This site poses the problem of covering a broad, oily patch of helices while accommodating the polar groups at its rim. The target is mitochondrial 5-demethoxyubiquinone hydroxylase from Basidiomycota, and the binder is an 84-residue minibinder with two helices.

Target: MIARAKARLLLGARLPVFGRQARTQGKGVTSLASSAYSADDTAPSVEINSASTTAASTPKLGTASTPYLSAHDRLLLSQMLRVDHAGEVAANTIYEAQADVFRRLGDFQTEQLMLEMWVTEKKHLRVVTDILRQHRVTPSKLLPVWSAAGSLLGGVTALLGKEAAMACTEAVETVIGEHYDDQLDHLSSLVDQNDAGSRDTGFPHEGVDPSLPLLSSVIKEFRDDELEHLDTAVEHDAQQAPAHALLSAVVGWGCRAAIQVAGRY

Starting binder: KKKKKDDDDDDDDEEEEEEEDKEILEELEEMLERVKSAKKRVKKMAHTFSPSQFEIMMLVVDLMLAFIEFMKRIVEDDLEENEE

Every structure and binding effect here comes from computation, not experiment. Names such as W253 denote target residues, while binder residues go by position. Each candidate is compared with the parent sequence, the best design so far.

## Candidate 1

The substitutions are L to R at position 28, R to Y at 34, L to M at 63 and F to Y at 67. The originals touch A257, W253, V156 (lightly) and the W146/A149/A258 pocket, respectively. Is binding likely to improve, weaken or hold?

It likely weakens greatly, and no reliable complex emerges. Placing a charge and a hydroxyl against nonpolar surface may be costly.

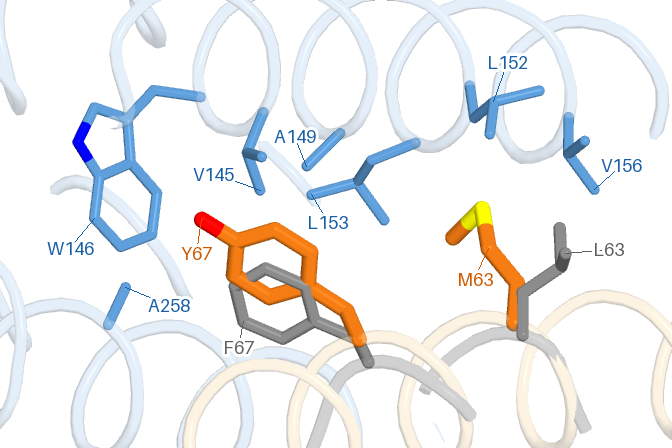
F to Y at 67 and L to M at 63 are overlaid on the parent pose near W146, A149 and V156, with old side chains gray, new ones orange and target residues blue. Only one of the repeated predictions is pictured each time, with dashes for its possible hydrogen bonds; only those that persist from model to model count as bonds in the text.

## Candidate 2

Take E to V at position 15, E to D at 17, D to W at 21 and V to Y at 75. Position 15 touches M1, 17 grazes R264, 21 salt-bridges R264, and 75 meets Y265. Does this impair binding?

Yes, severely in the prediction, which leaves the pose uncertain. Tryptophan cannot keep the salt bridge, and two added rings may crowd the rim.

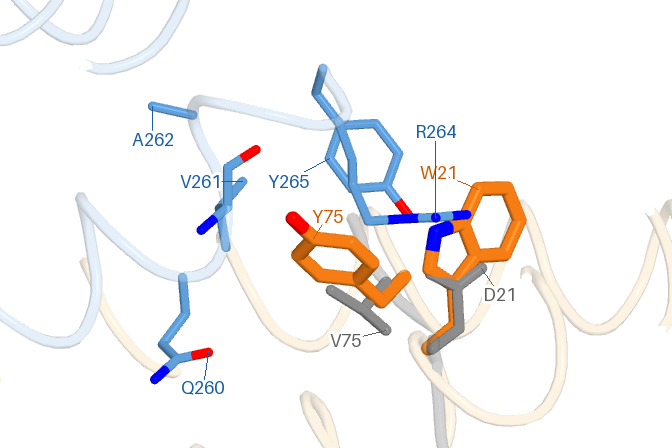
V to Y at 75 and D to W at 21 are overlaid near R264 and Y265.

## Candidate 3

Consider E to N at position 17, E to Q at 20, R to K at 34 and I to Y at 74. The first glutamate grazes R264 and the second salt-bridges it; 34 rests on W253, and 74 on L142 and Y265. What is the net effect?

A predicted gain, making this the parent sequence. Both amides lie against R264, the glutamine hydrogen-bonds to Q79, and 34 and 74 keep their partners. Position 21 gains a hydrogen bond to Y265, while 27 loses one to Q260. Neutral amides may suit an arginine already paired with other acids.

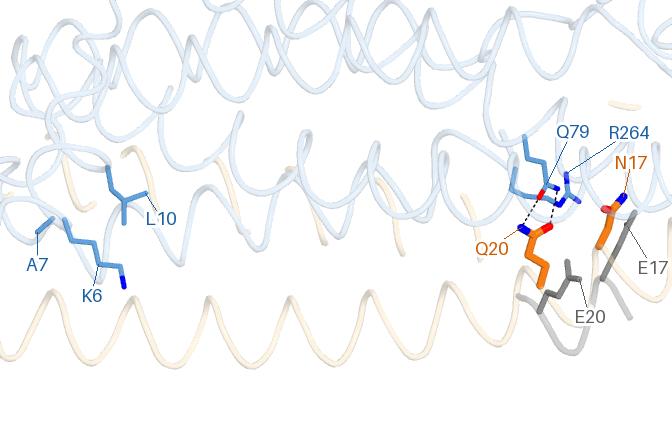
E to Q at 20 and E to N at 17 appear with Q79 and R264.

## Candidate 4

Here the substitutions are D to E at position 21, E to I at 27, K to M at 34 and L to M at 63. The originals engage R264 and Y265, Q260, W253, and L152, respectively. Should binding rise, fall or hold?

It is expected to fall sharply, with no dependable pose. Position 21 may need aspartate's shorter reach, and isoleucine offers Q260 no polar partner.

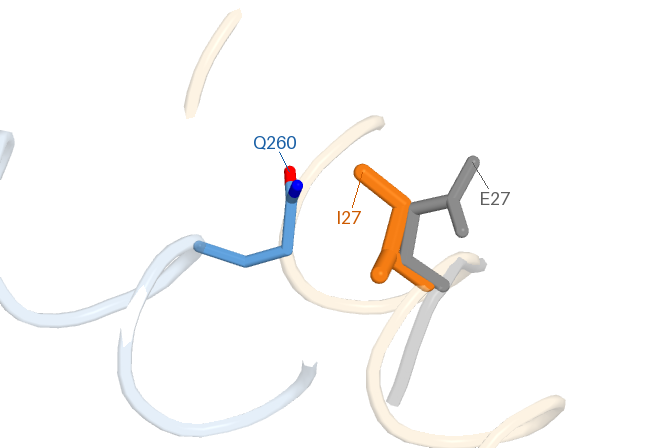
E to I at 27 is overlaid beside Q260.

## Candidate 5

Try E to Q at position 16, N to S at 17, M to R at 45 and L to F at 59. Position 16 hydrogen-bonds to H72, 17 meets R264, 45 brushes A243 and L246, and 59 touches V156. Does binding suffer?

Yes, it is predicted to weaken. Serine hydrogen-bonds to R264 and phenylalanine keeps V156, but the H72 bond disappears and arginine finds no stable partner. The losses apparently outweigh the new bond.

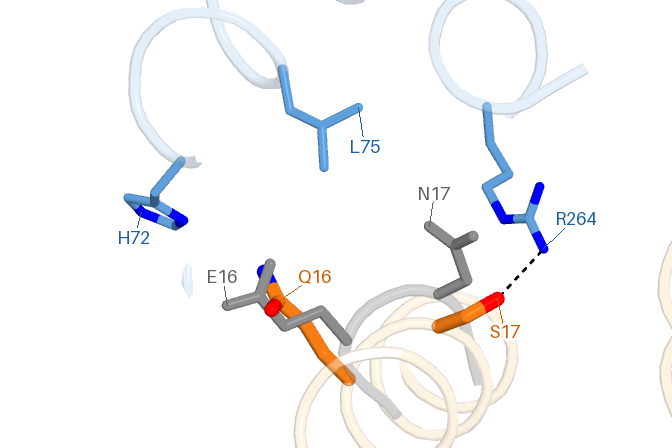
E to Q at 16 and N to S at 17 appear with H72 and R264.

## Candidate 6

This candidate has Q to N at position 20, M to T at 31, Q to A at 53 and L to I at 63. The originals contact Q79 and R264; W253, R256 and A257; L160; and L152, respectively. What is the overall result?

Essentially no predicted change, so the parent stays. Asparagine touches L9 instead, threonine retains only W253, and alanine grazes L160. Isoleucine adds V156, perhaps compensating.

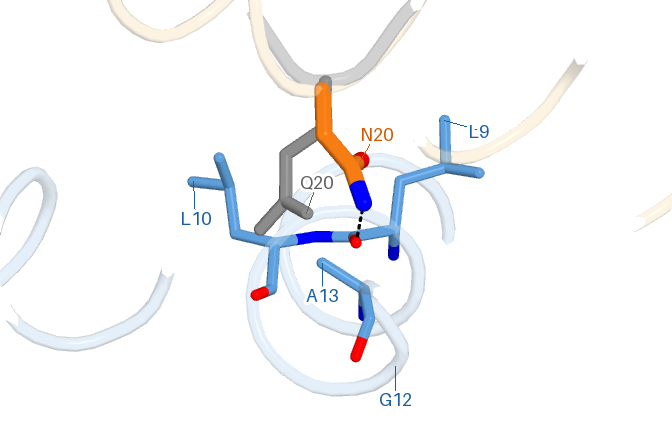
Q to N at 20 appears near L9 and L10, with the parent overlaid on the new pose.

## Candidate 7

Take I to M at position 24, L to I at 28, M to V at 31 and F to M at 70. Position 24 touches Q260 and R264; 28, A257 and V261; 31, W253, R256 and A257; and 70, V145. Will binding improve, decline or hold?

It likely declines. Position 24 adds V261 and Y265, and 70 keeps V145, but 28 loses A257, 31 loses R256, and the Q79 bond goes. Side-chain shape seems to matter beyond hydrophobicity.

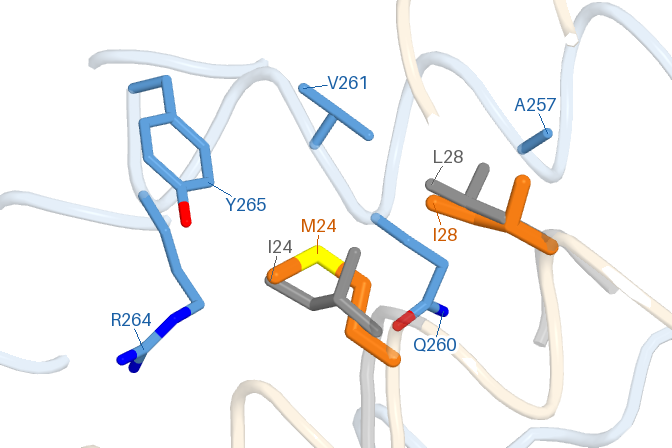
I to M at 24 and L to I at 28 appear with A257, Q260, V261 and R264.

## Candidate 8

Consider E to L at position 16, E to A at 27, L to N at 59 and I to Y at 68. The originals contact H72, Q260, V156 and A257, respectively. Is binding impaired?

Yes, the predicted loss is large and the placement unreliable. Tyrosine may be too bulky beside A257, and asparagine too polar for V156.

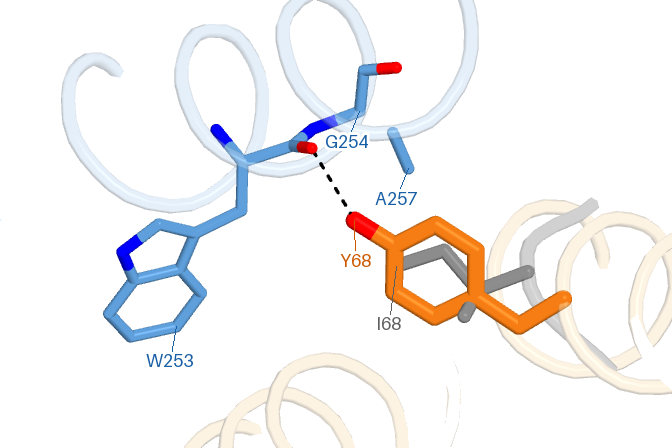
I to Y at 68 appears with W253, G254 and A257.

## Candidate 9

The substitutions are E to Q at position 16, V to Y at 61, F to L at 70 and M to R at 71. Position 16 bonds to H72, 61 grazes V250, 70 touches V145, and 71 nestles among W146, A257, A258 and V261. What is the net effect?

A large predicted loss, without a trustworthy complex. Burying arginine's charge in that nonpolar pocket is a plausible cause.

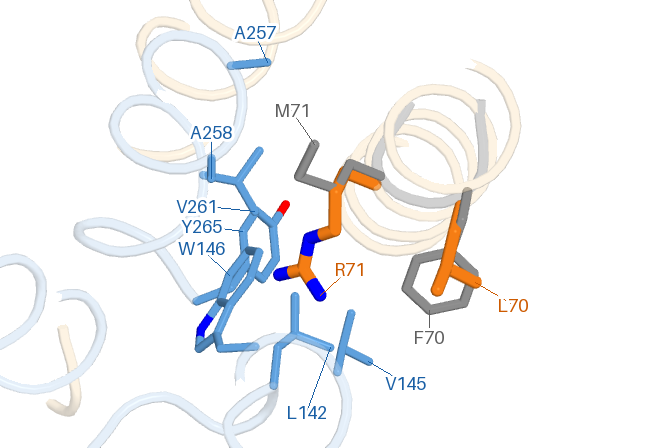
M to R at 71 and F to L at 70 are overlaid near V145, W146 and V261.

## Candidate 10

Try D to E at position 10, R to Q at 41, I to L at 56 and M to Q at 71. Position 10 has no lasting contact, 41 touches L246, 56 meets L159 and L160, and 71 occupies the W146 pocket. Does binding strengthen, weaken or hold?

It likely holds, and the parent stays. Position 41 keeps L246, 56 adds V156, and 71 retains W146 and V261. The pocket seems to tolerate an uncharged amide of roughly methionine's size.

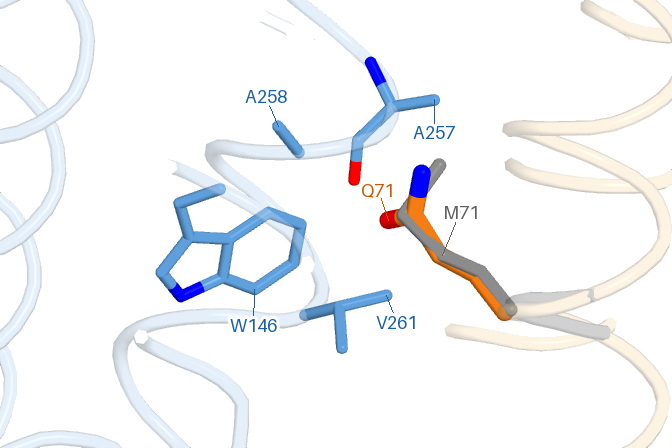
M to Q at 71 appears with W146, A257, A258 and V261.

## Candidate 11

Take D to W at position 21, K to L at 34, V to Y at 61 and F to M at 70. The originals engage R264 and Y265, W253, V250 (lightly), and V145, respectively. Does this impair binding?

Yes, heavily in the prediction, with no credible pose. As in candidates 2 and 4, losing the aspartate is suspect, though never tested alone.

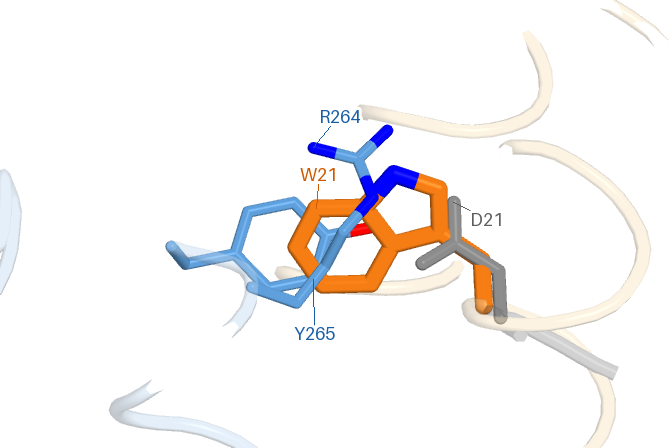
D to W at 21 is overlaid beside R264 and Y265.

## Candidate 12

Consider M to I at position 31, V to L at 42, I to L at 56 and D to I at 78. Position 31 touches W253, R256 and A257; 42, L246; and 56, L159 and L160. Position 78 salt-bridges R264 and hydrogen-bonds to Y265. What is the net effect?

A predicted gain, giving a new parent sequence. Positions 31 and 56 keep their partners, 42 merely grazes L246, and 78 gives up its polar bonds but still rests on Y265, now joined by 24. With position 21 still pairing with R264, nonpolar cover for Y265 may be worth more than another salt bridge.

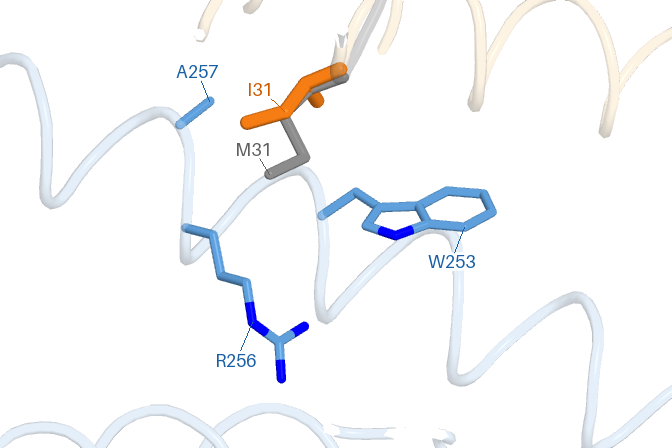
M to I at 31 appears with W253, R256 and A257.

## Candidate 13

The substitutions are I to T at position 24, E to A at 27, L to H at 28 and F to Y at 67. Position 24 touches Q260, R264 and Y265; 27, Q260; 28, A257 and V261; and 67, V145, W146, A149 and A258. Should binding rise, fall or hold?

It is expected to fall steeply. Threonine keeps only Q260, alanine scarcely reaches it, and histidine loses V261. Tyrosine retains its neighbours but may bury an unpaired hydroxyl.

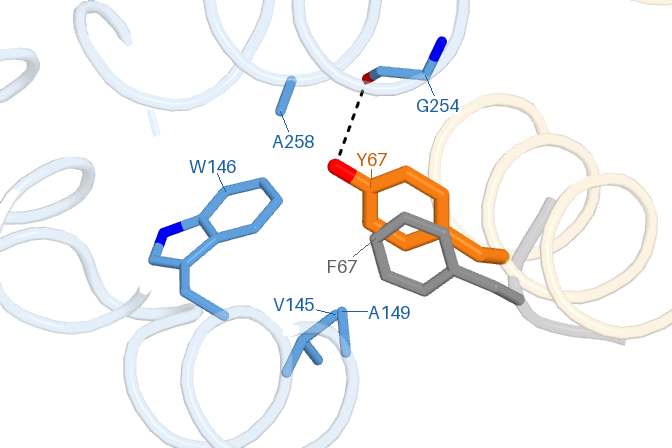
F to Y at 67 appears with V145, W146, A149 and A258.

## Candidate 14

Try I to W at position 24, M to Y at 45, V to E at 61 and Y to M at 74. The originals contact Q260, R264 and Y265; A243 and L246 (lightly); V250; and L142 and Y265, respectively. Does binding suffer?

Yes, greatly in the prediction, and the pose is unresolved. Tryptophan may crowd the rim, while glutamate brings charge against nonpolar V250.

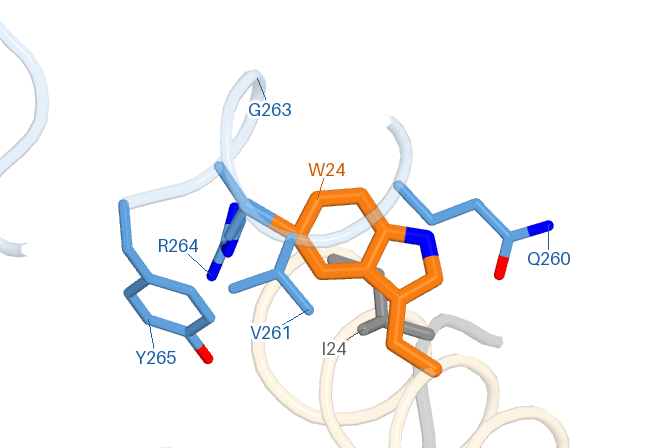
I to W at 24 is shown with Q260, R264 and Y265.

## What the predictions favor

The best design is candidate 12, which also carries candidate 3's substitutions. Its interface is confidently modelled, with predicted binding better than the start's.

Final binder: KKKKKDDDDDDDDEEENEEQDKEILEELEEILEKVKSAKKRLKKMAHTFSPSQFELMMLVVDLMLAFIEFMKRYVEDILEENEE

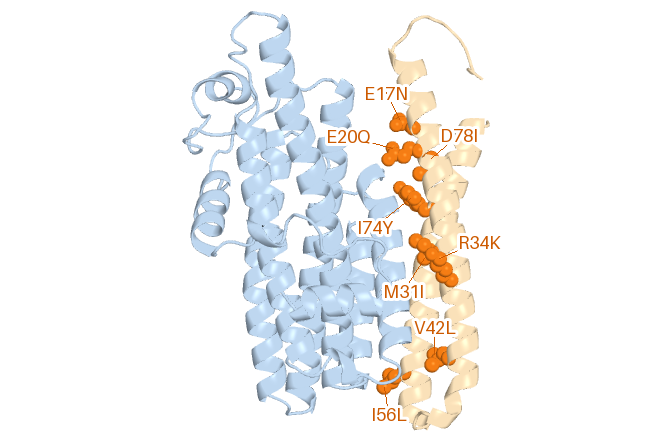
The final complex shows the target in pale blue, the binder in pale orange and side chains that differ from the start as orange spheres.

Because substitutions come in groups, individual preferences remain inferences. The predictions favor a nonpolar core: phenylalanine at 67 and methionine (or perhaps glutamine) at 71 beside W146, with aliphatic residues at 56, 59, 60 and 63 along the L152–L160 stretch and at 61 and 64 against V250. On the first helix, they favor isoleucine at 24 and 31 and leucine at 28, covering the surface from W253 to Y265.

At the rim, they favor aspartate at 21 for R264 and Y265, amides at 17 and 20, glutamate at 27 beside Q260, and tyrosine at 74 and isoleucine at 78 against Y265. They disfavor charge at 28, 61 and 71, a hydroxyl at 67, and large rings at 21, 24, 61, 68 and 75.